Q: The target is an LTXXQ motif family protein from Flavobacteriaceae: MKKIFFSTLFLFAISNVTFAQEKKEADAKTLAKAELNELVAEITLDNSLENGLYMLLVYKHDALAKATSDNERNAVYETMKSKLDGSLTPEQLKKLKSNKKLYENLIK

The starting nanobody, numbered sequentially along its chain, is: QLQLVESGGGLVQAGGSMRLSCAASGTSSAYWIGWHRQAPGKQRELVAKINVAGTYYDDSVKGRFTISRDNTKNTVYLQMNSLKVEDTAVYYCAAETLGYDEKDYWGQGTQVTVSS

Predicted complex (target, then binder):
């Protein structure tokens, strides 16, 4: 047997670990962008707020993917609720909450 | 860390005016800075807030209160005119941040009492 076989297998294993991590990050960004697109269809956001809420949504999906307990998930939900509610005017928040499914999906 | 220190509260007659100040010190990435108030036996409520894009006022204070910012002093002001007894409350300065790992910041509060 040639030593080439072991080198190829080792590189394949390393590539699979890197690919899995890259896919997780892309999934979080893709989910966050879809949620942001739904949000901006409901309320008008300035560019700074839109960017900040996008990054918050990326954090949510990344943290939920890593969470291993209900306590960890609930902590993420509380953070999302606090930041989302505080970032909006009462008029914007009232309009967003009129779409209960969207509001719950942004937090959870 | 950001610290917020309110000043300018006190006793004033109805119809009078008062200016609150919120001095900010430290480092933070605040998106909103503004004022909340809590009257006795009531929940804390937003009064006004300001950012680079604009201002927001609660309907109960529109036309009477003005929020402004002096960037050279890192200070936010609340000019309160045509004060009413129902404006009596503890007024809190707050800085609201967007970062998931940064808390919001609150001042200690300053009492505003409007006498009839």
């Amino acid at each position: 047997m040639k030593k080439i076989f072991f080198s190829t297998l080792f590189l394949f294993a390393i590539s699979n670990v890197t690919f899995a991590q890259e896919k997780k990050e892309a999934d979080a960004k893709t989910l966050a962008k879809a949620e942001l697109n739904e949000l901006v269809a409901e309320i008008t956001l300035d560019n700074s707020l839109e960017n900040g809420l996008y990054m918050l949504l990326v954090y949510k999906h990344d943290a939920l993917a890593k969470a291993t307990s209900d306590n960890e998930r609930n902590a993420v939900y509380e953070t999302m609720k606090s930041k989302l509610d505080g970032s909006l005017t009462p008029e914007q928040l009232k309009k967003l909450k009129s779409n209960k499914k969207l509001y719950e999906n942004l937090i959870k | 860390q950001l610290q917020l220190v309110e000043s300018g509260g006190g006793l004033v007659q109805a119809g009078g005016s008062m200016r609150l100040s919120c001095a900010a010190s430290g480092t933070s990435s605040a998106y909103w800075i503004g004022w909340h108030r809590q009257a006795p036996g009531k929940q804390r409520e937003l009064v006004a807030k300001i950012n680079v894009a604009g201002t927001y006022y609660d309907d109960s204070v529109k036309g009477r209160f003005t929020i402004s910012r002096d960037n050279t002093k890192n200070t936010v002001y609340l000019q309160m005119n045509s004060l009413k007894v129902e404006d009596t409350a503890v007024y809190y300065c707050a800085a609201e941040t967007l970062g998931y790992d940064e808390k919001d910041y609150w001042g200690q509060g300053t009492q505003v009492t409007v006498s009839s």

A: All structures and binding effects discussed here are computed predictions, not experimental measurements.

Q: What does Y56I+Y100F do to the binder?

A: It is predicted to be neutral, so the start remains the reference. In CDR2, isoleucine keeps tyrosine's contacts with target T89 and P90. In CDR3, F100 reaches beyond target Y59 to L56, V76, T79 and M80, but this wider, mostly hydrophobic contact brings the pair no net gain.

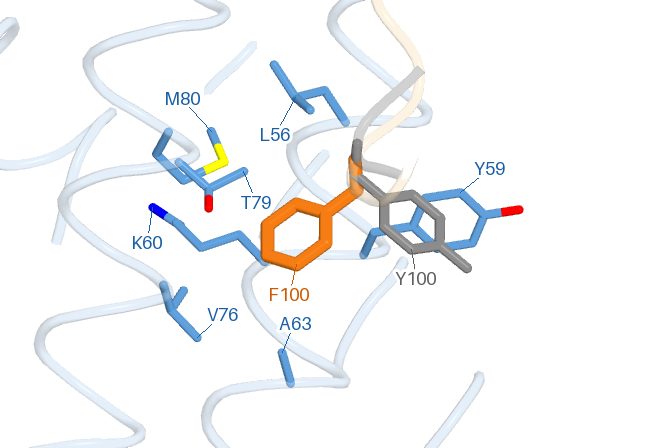
Y100F is shown near L56, Y59 and M80, with the old side chain gray, the new one orange and target residues blue. Throughout, dashed lines are the polar contacts of just the one model drawn; the discussion ignores those that don't recur across predictions.

Q: What about A53H+Y56N, both in CDR2?

A: Predicted binding is reduced. Histidine adds a hydrogen bond to target D46, but the smaller N56 loses target T89, keeping only P90. Target K83 also loses hydrogen bonds from binder T97 and E102 and its salt bridge with D104. These losses may outweigh the new bond.

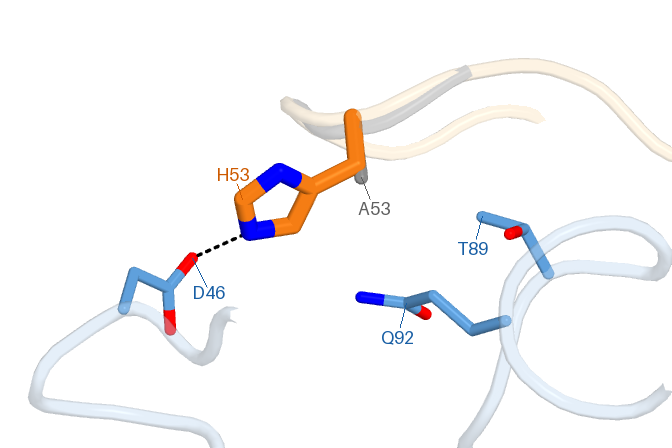
A53H is shown near target D46 and T89, with the old binder laid onto the new pose.

Q: And Y31F, in CDR1?

A: The modelled interaction gets much weaker, with no reliable placement of the binder. Y31 lies against target L49 and hydrogen-bonds to D46. Phenylalanine lacks only the hydroxyl, which suggests that this bond is an important anchor.

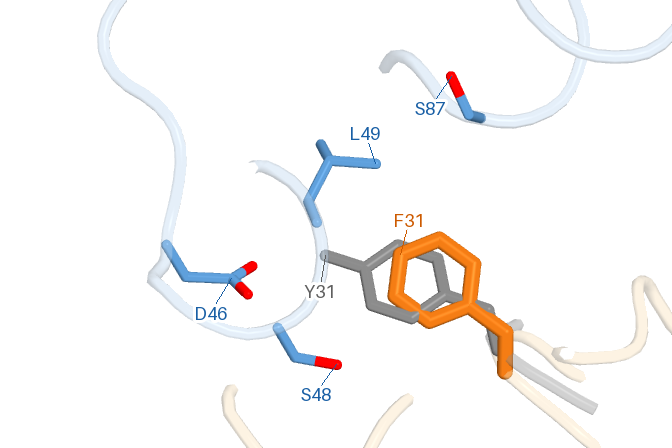
Y31F is laid onto the earlier design's pose, beside target D46 and L49.

Q: How does V52S+E96L fare?

A: It is predicted to be beneficial and becomes the reference. Position 52 in CDR2 has no consistent target contact before or after, and position 96 in CDR3 only grazes target G86 either way. The contacts do not explain the gain, and neither mutation can be credited alone.

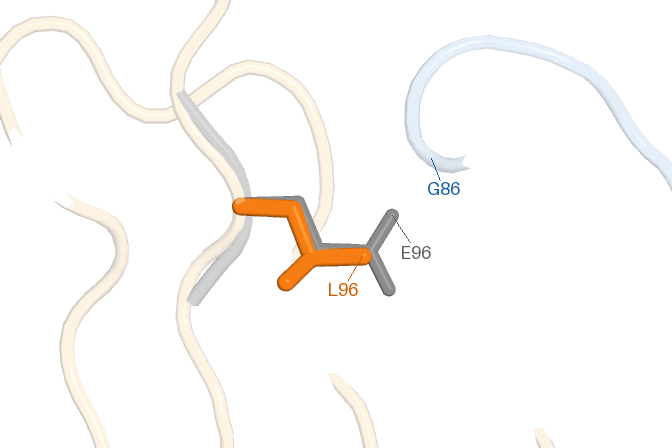
E96L is shown beside target G86.

Q: What happens with L98F+Y100P, in CDR3?

A: Predicted binding is greatly reduced, and the bound arrangement is uncertain. In the reference, L98 rests on target L49 and S87, and Y100 on target Y59. A rigid ring may fit poorly where leucine sits, though this pair cannot separate that from the proline's effect.

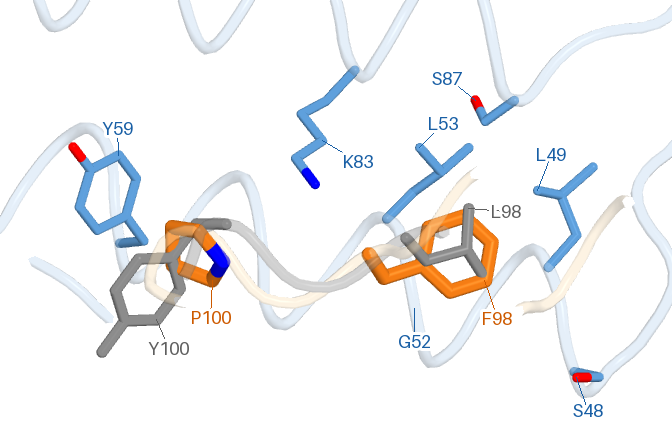
L98F+Y100P is shown with target L49, G52, Y59 and S87.

Q: And L98W+Y100M, at the same positions?

A: This is predicted to be strongly deleterious. No dependable complex emerges to show what replaces the old contacts. Tryptophan may be too bulky for leucine's place against the target helices, and losing the ring at binder position 100 could also contribute.

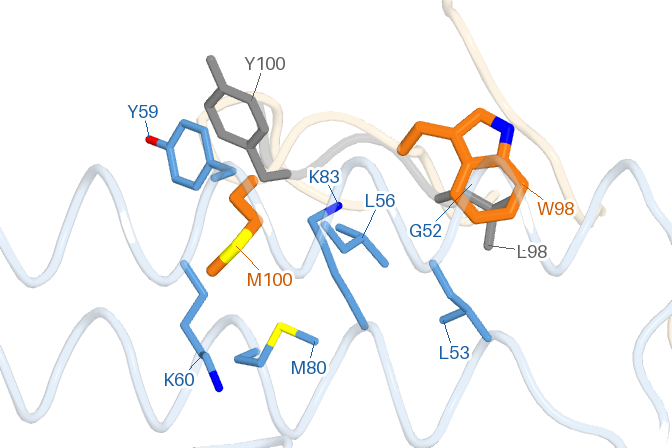
L98W+Y100M is shown with target G52, L56, Y59 and K83.

Q: What does Y31R do?

A: The modelled interaction gets far weaker, leaving the binder without a clear pose. Arginine could in principle pair with target D46, but its charge apparently cannot substitute for a ring that lies against target L49 while presenting a hydroxyl to D46.

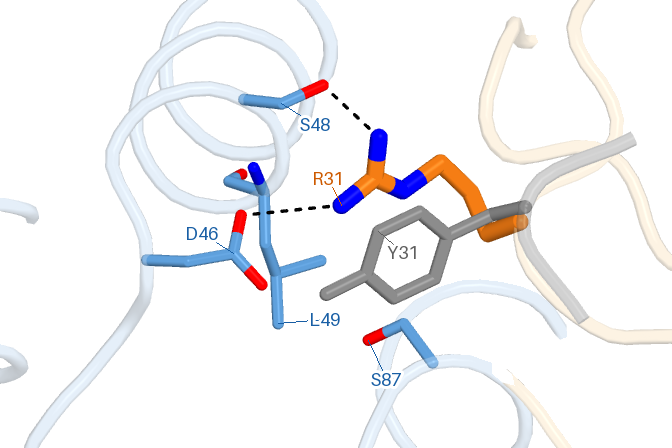
Y31R is shown with target D46, S48 and L49.

Q: How about Y31L+L98F?

A: Predicted binding is sharply reduced, and the new contacts cannot be assigned reliably. Leucine at 31 cannot make tyrosine's hydrogen bond to target D46, while phenylalanine at 98 changes the shape offered to target L49. Either could be responsible.

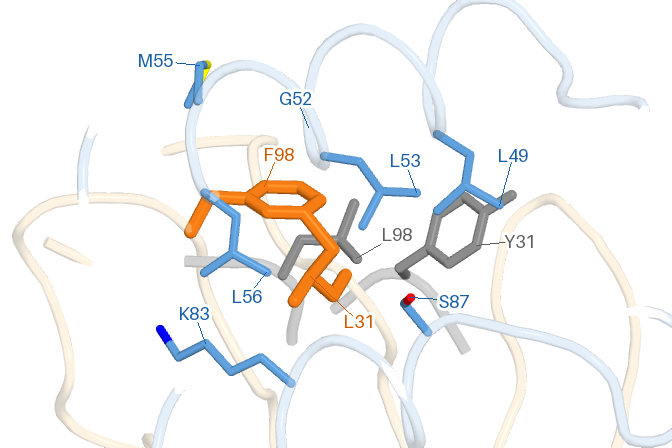
Y31L+L98F is shown with target L49, G52, L56 and S87.

Q: What about Y31W?

A: It is predicted to be highly deleterious, with no convincing bound position. Tryptophan is aromatic and can donate a hydrogen bond, but it is larger and holds its donor elsewhere. The site at target D46 and L49 seems to need tyrosine's particular geometry.

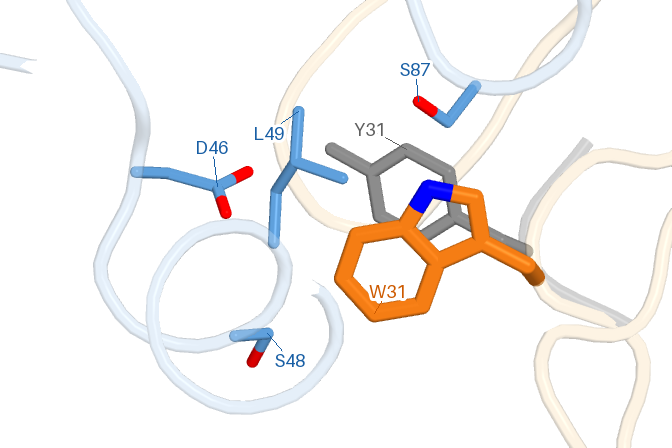
Y31W is shown beside target D46, L49 and S87.

Q: What comes of A53D+Y100P?

A: The modelled interaction gets weaker. Where A53 only brushes target D46, aspartate brings one negative charge close to another. P100 keeps the contact with target Y59 and adds L56, and binder L98 gains target G52. Charge repulsion plausibly outweighs the extra packing, although it is not examined alone.

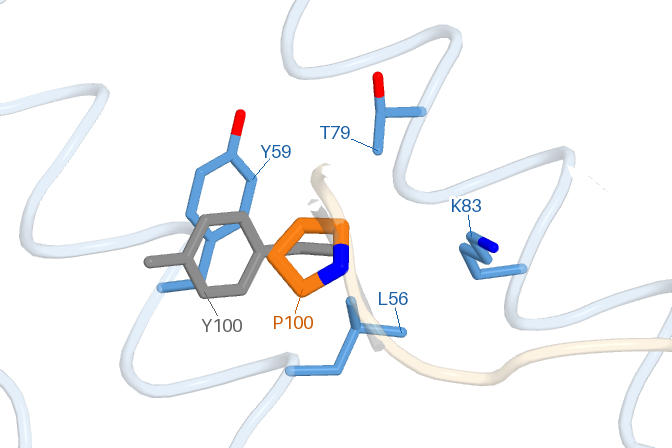
Y100P is shown with target L56, Y59, T79 and K83.

Q: And G99D, in CDR3?

A: Predicted binding is improved, making this mutant the reference. Position 99 hydrogen-bonds to target K83 through its backbone both before and after, and the aspartate forms no salt bridge. Neighbouring binder L98 trades target S87 for G52, so replacing flexible glycine may help by adjusting how the loop sits.

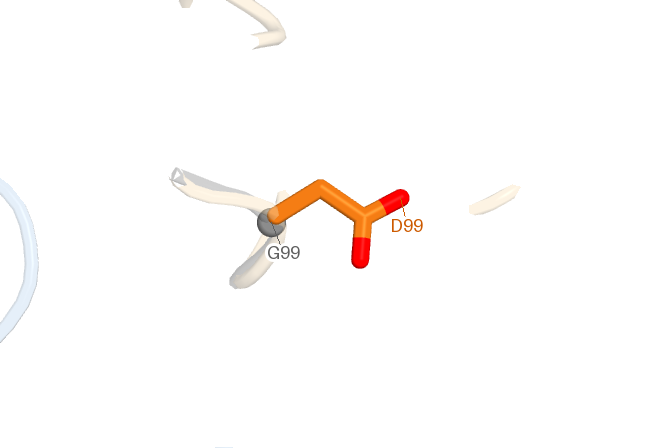
G99D is shown, with no target residue close enough to be drawn.

Q: What does D99Y+Y100P do from there?

A: The modelled interaction gets stronger, and both mutations join the reference. Y99 keeps the backbone bond to target K83, and P100 touches target L56 as well as Y59. Binder L98 also reaches L56, while T97 keeps only its backbone bond to target K83.

Proline may stiffen the loop against this hydrophobic patch, though the gain belongs to the pair. Its presence here suggests that the earlier Y100P mutants may have suffered from their partner mutations.

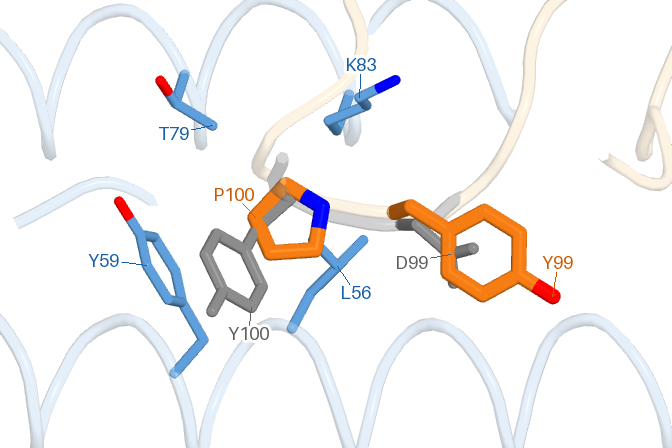
D99Y+Y100P is shown with target L56, Y59 and K83.

Q: How does Y31W+Y56R compare?

A: Predicted binding is much reduced, and no trustworthy pose results. In this reference, Y31 contacts target D46, L49 and S87, and Y56 covers target T89 and P90. Y31W is already damaging alone in an earlier reference, so little can be concluded about the arginine.

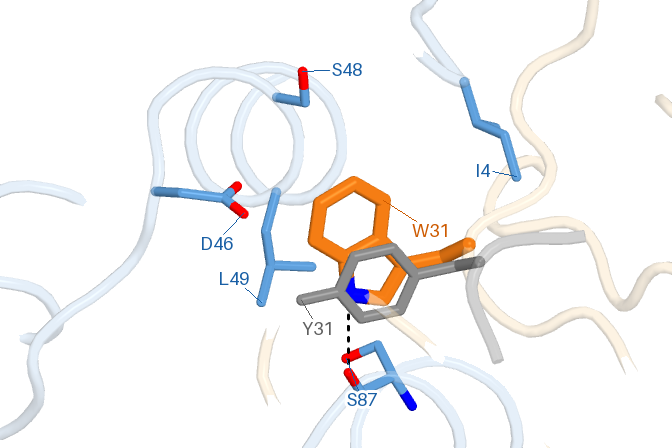
Y31W is shown among target D46, S48, L49 and S87.

Q: What about Y56S+L96Y?

A: The pair is predicted to be strongly deleterious. Serine scarcely reaches target T89 and P90. L96 by now sits against target G86 and S87, whereas Y96 finds no steady contact. Binder Y31 and A53 also lose packing against target D46, and L98 loses target L56, suggesting a disturbance across the interface.

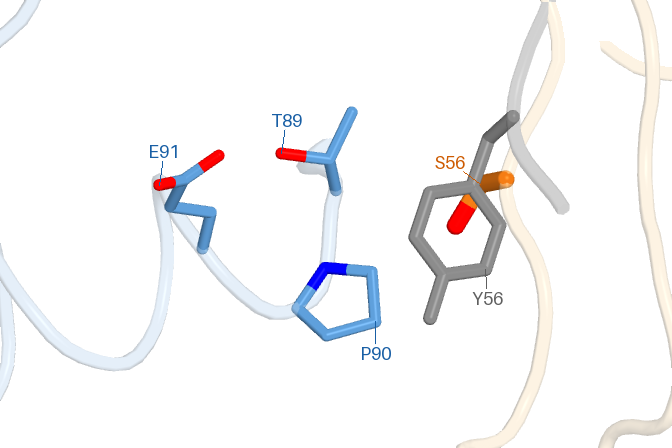
Y56S is shown with target T89, P90 and E91.

Q: And Y31L+L98F on the current reference?

A: Again the modelled interaction gets far weaker, with the binder's position unresolved. The pair removes the hydroxyl that bonds to target D46 and replaces a leucine now fitted against target L49, G52 and L56. The revised CDR3 does not appear to compensate.

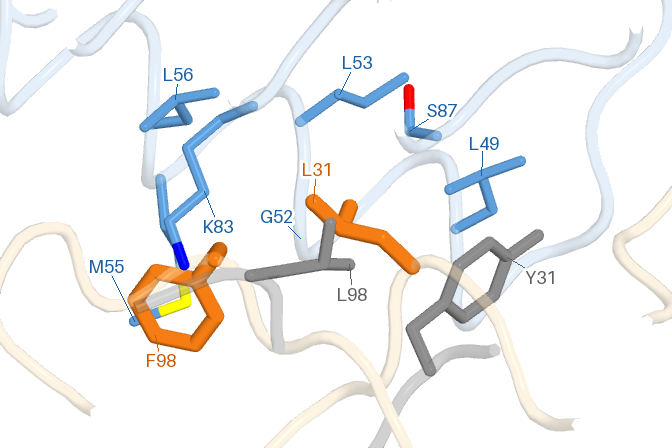
Y31L+L98F is shown near target L49, G52 and L56.

Q: What does L98M do?

A: Predicted binding is greatly reduced. Methionine keeps target L49 and G52 but exchanges L56 for S87. Binder Y31 and A53 lose packing against target D46, and L96 against target S87. A hydrogen bond from binder T97 and a salt bridge from D104 return at target K83 without making up the loss. Leucine's branched shape therefore seems to matter beyond its hydrophobicity.

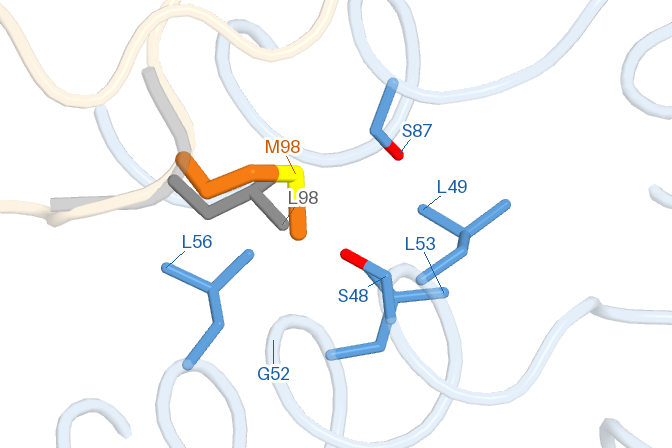
L98M is shown with target L49, G52, L56 and S87.

Q: How does A53V+T97H fare?

A: It is predicted to be highly deleterious. Valine, though larger than alanine, makes only glancing contact with target D46, while H97 keeps the backbone bond to target K83. Binder L96 loses target G86 and S87, and L98 swaps target L56 for S87. New contacts form, from binder W32 to the backbone of target G86 and from Y99 to target G52, but CDR3 probably sits less favorably overall.

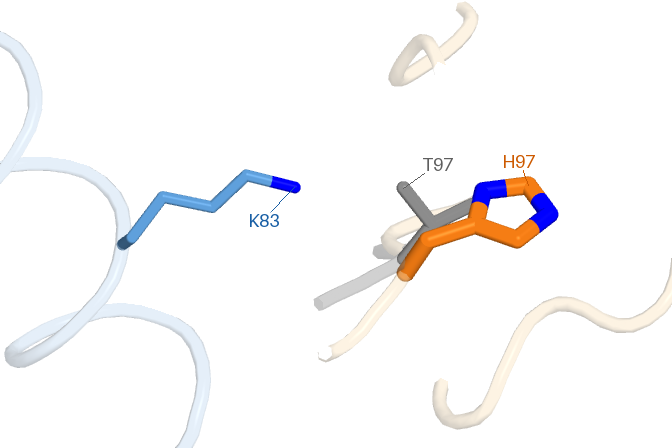
T97H is shown beside target K83.

Q: Which design is best overall?

A: The reference carrying V52S+E96L+G99Y+Y100P, whose predicted binding is much improved over the start and whose interface is modelled with confidence: QLQLVESGGGLVQAGGSMRLSCAASGTSSAYWIGWHRQAPGKQRELVAKINSAGTYYDDSVKGRFTISRDNTKNTVYLQMNSLKVEDTAVYYCAALTLYPDEKDYWGQGTQVTVSS

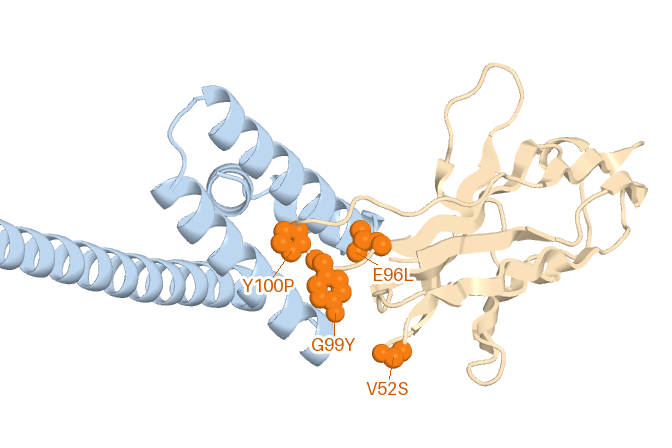
The whole final complex is shown with the target pale blue, the binder pale orange and the side chains that differ from the start as orange spheres.

Q: What does this target want from a binder?

A: The predictions favor tyrosine at binder position 31, hydrogen-bonded to target D46, and leucine at 98, against target L49, G52 and L56. Every mutant replacing either fares far worse, even with a similar side chain.

Around these, the favored design has leucine at 96 against target G86 and S87, and proline at 100 against target L56 and Y59. It holds target K83 through the backbone of binder residues 97, 99 and 102, with either aspartate or tyrosine accepted at 99. Binder W32 and K49 bond to the target backbone from G86 to L88, and framework L46 touches target P90, though none of these is varied. Position 56 appears to need a sizeable side chain with hydrophobic surface, such as tyrosine or isoleucine, over target T89 and P90.

On the weaker evidence of paired mutations, the predictions disfavor acidic or larger residues at binder position 53, small polar ones at 56, and aromatic rings at 96 or 97. They also argue against giving up the fit of binder Y31 and L98 for extra contacts elsewhere.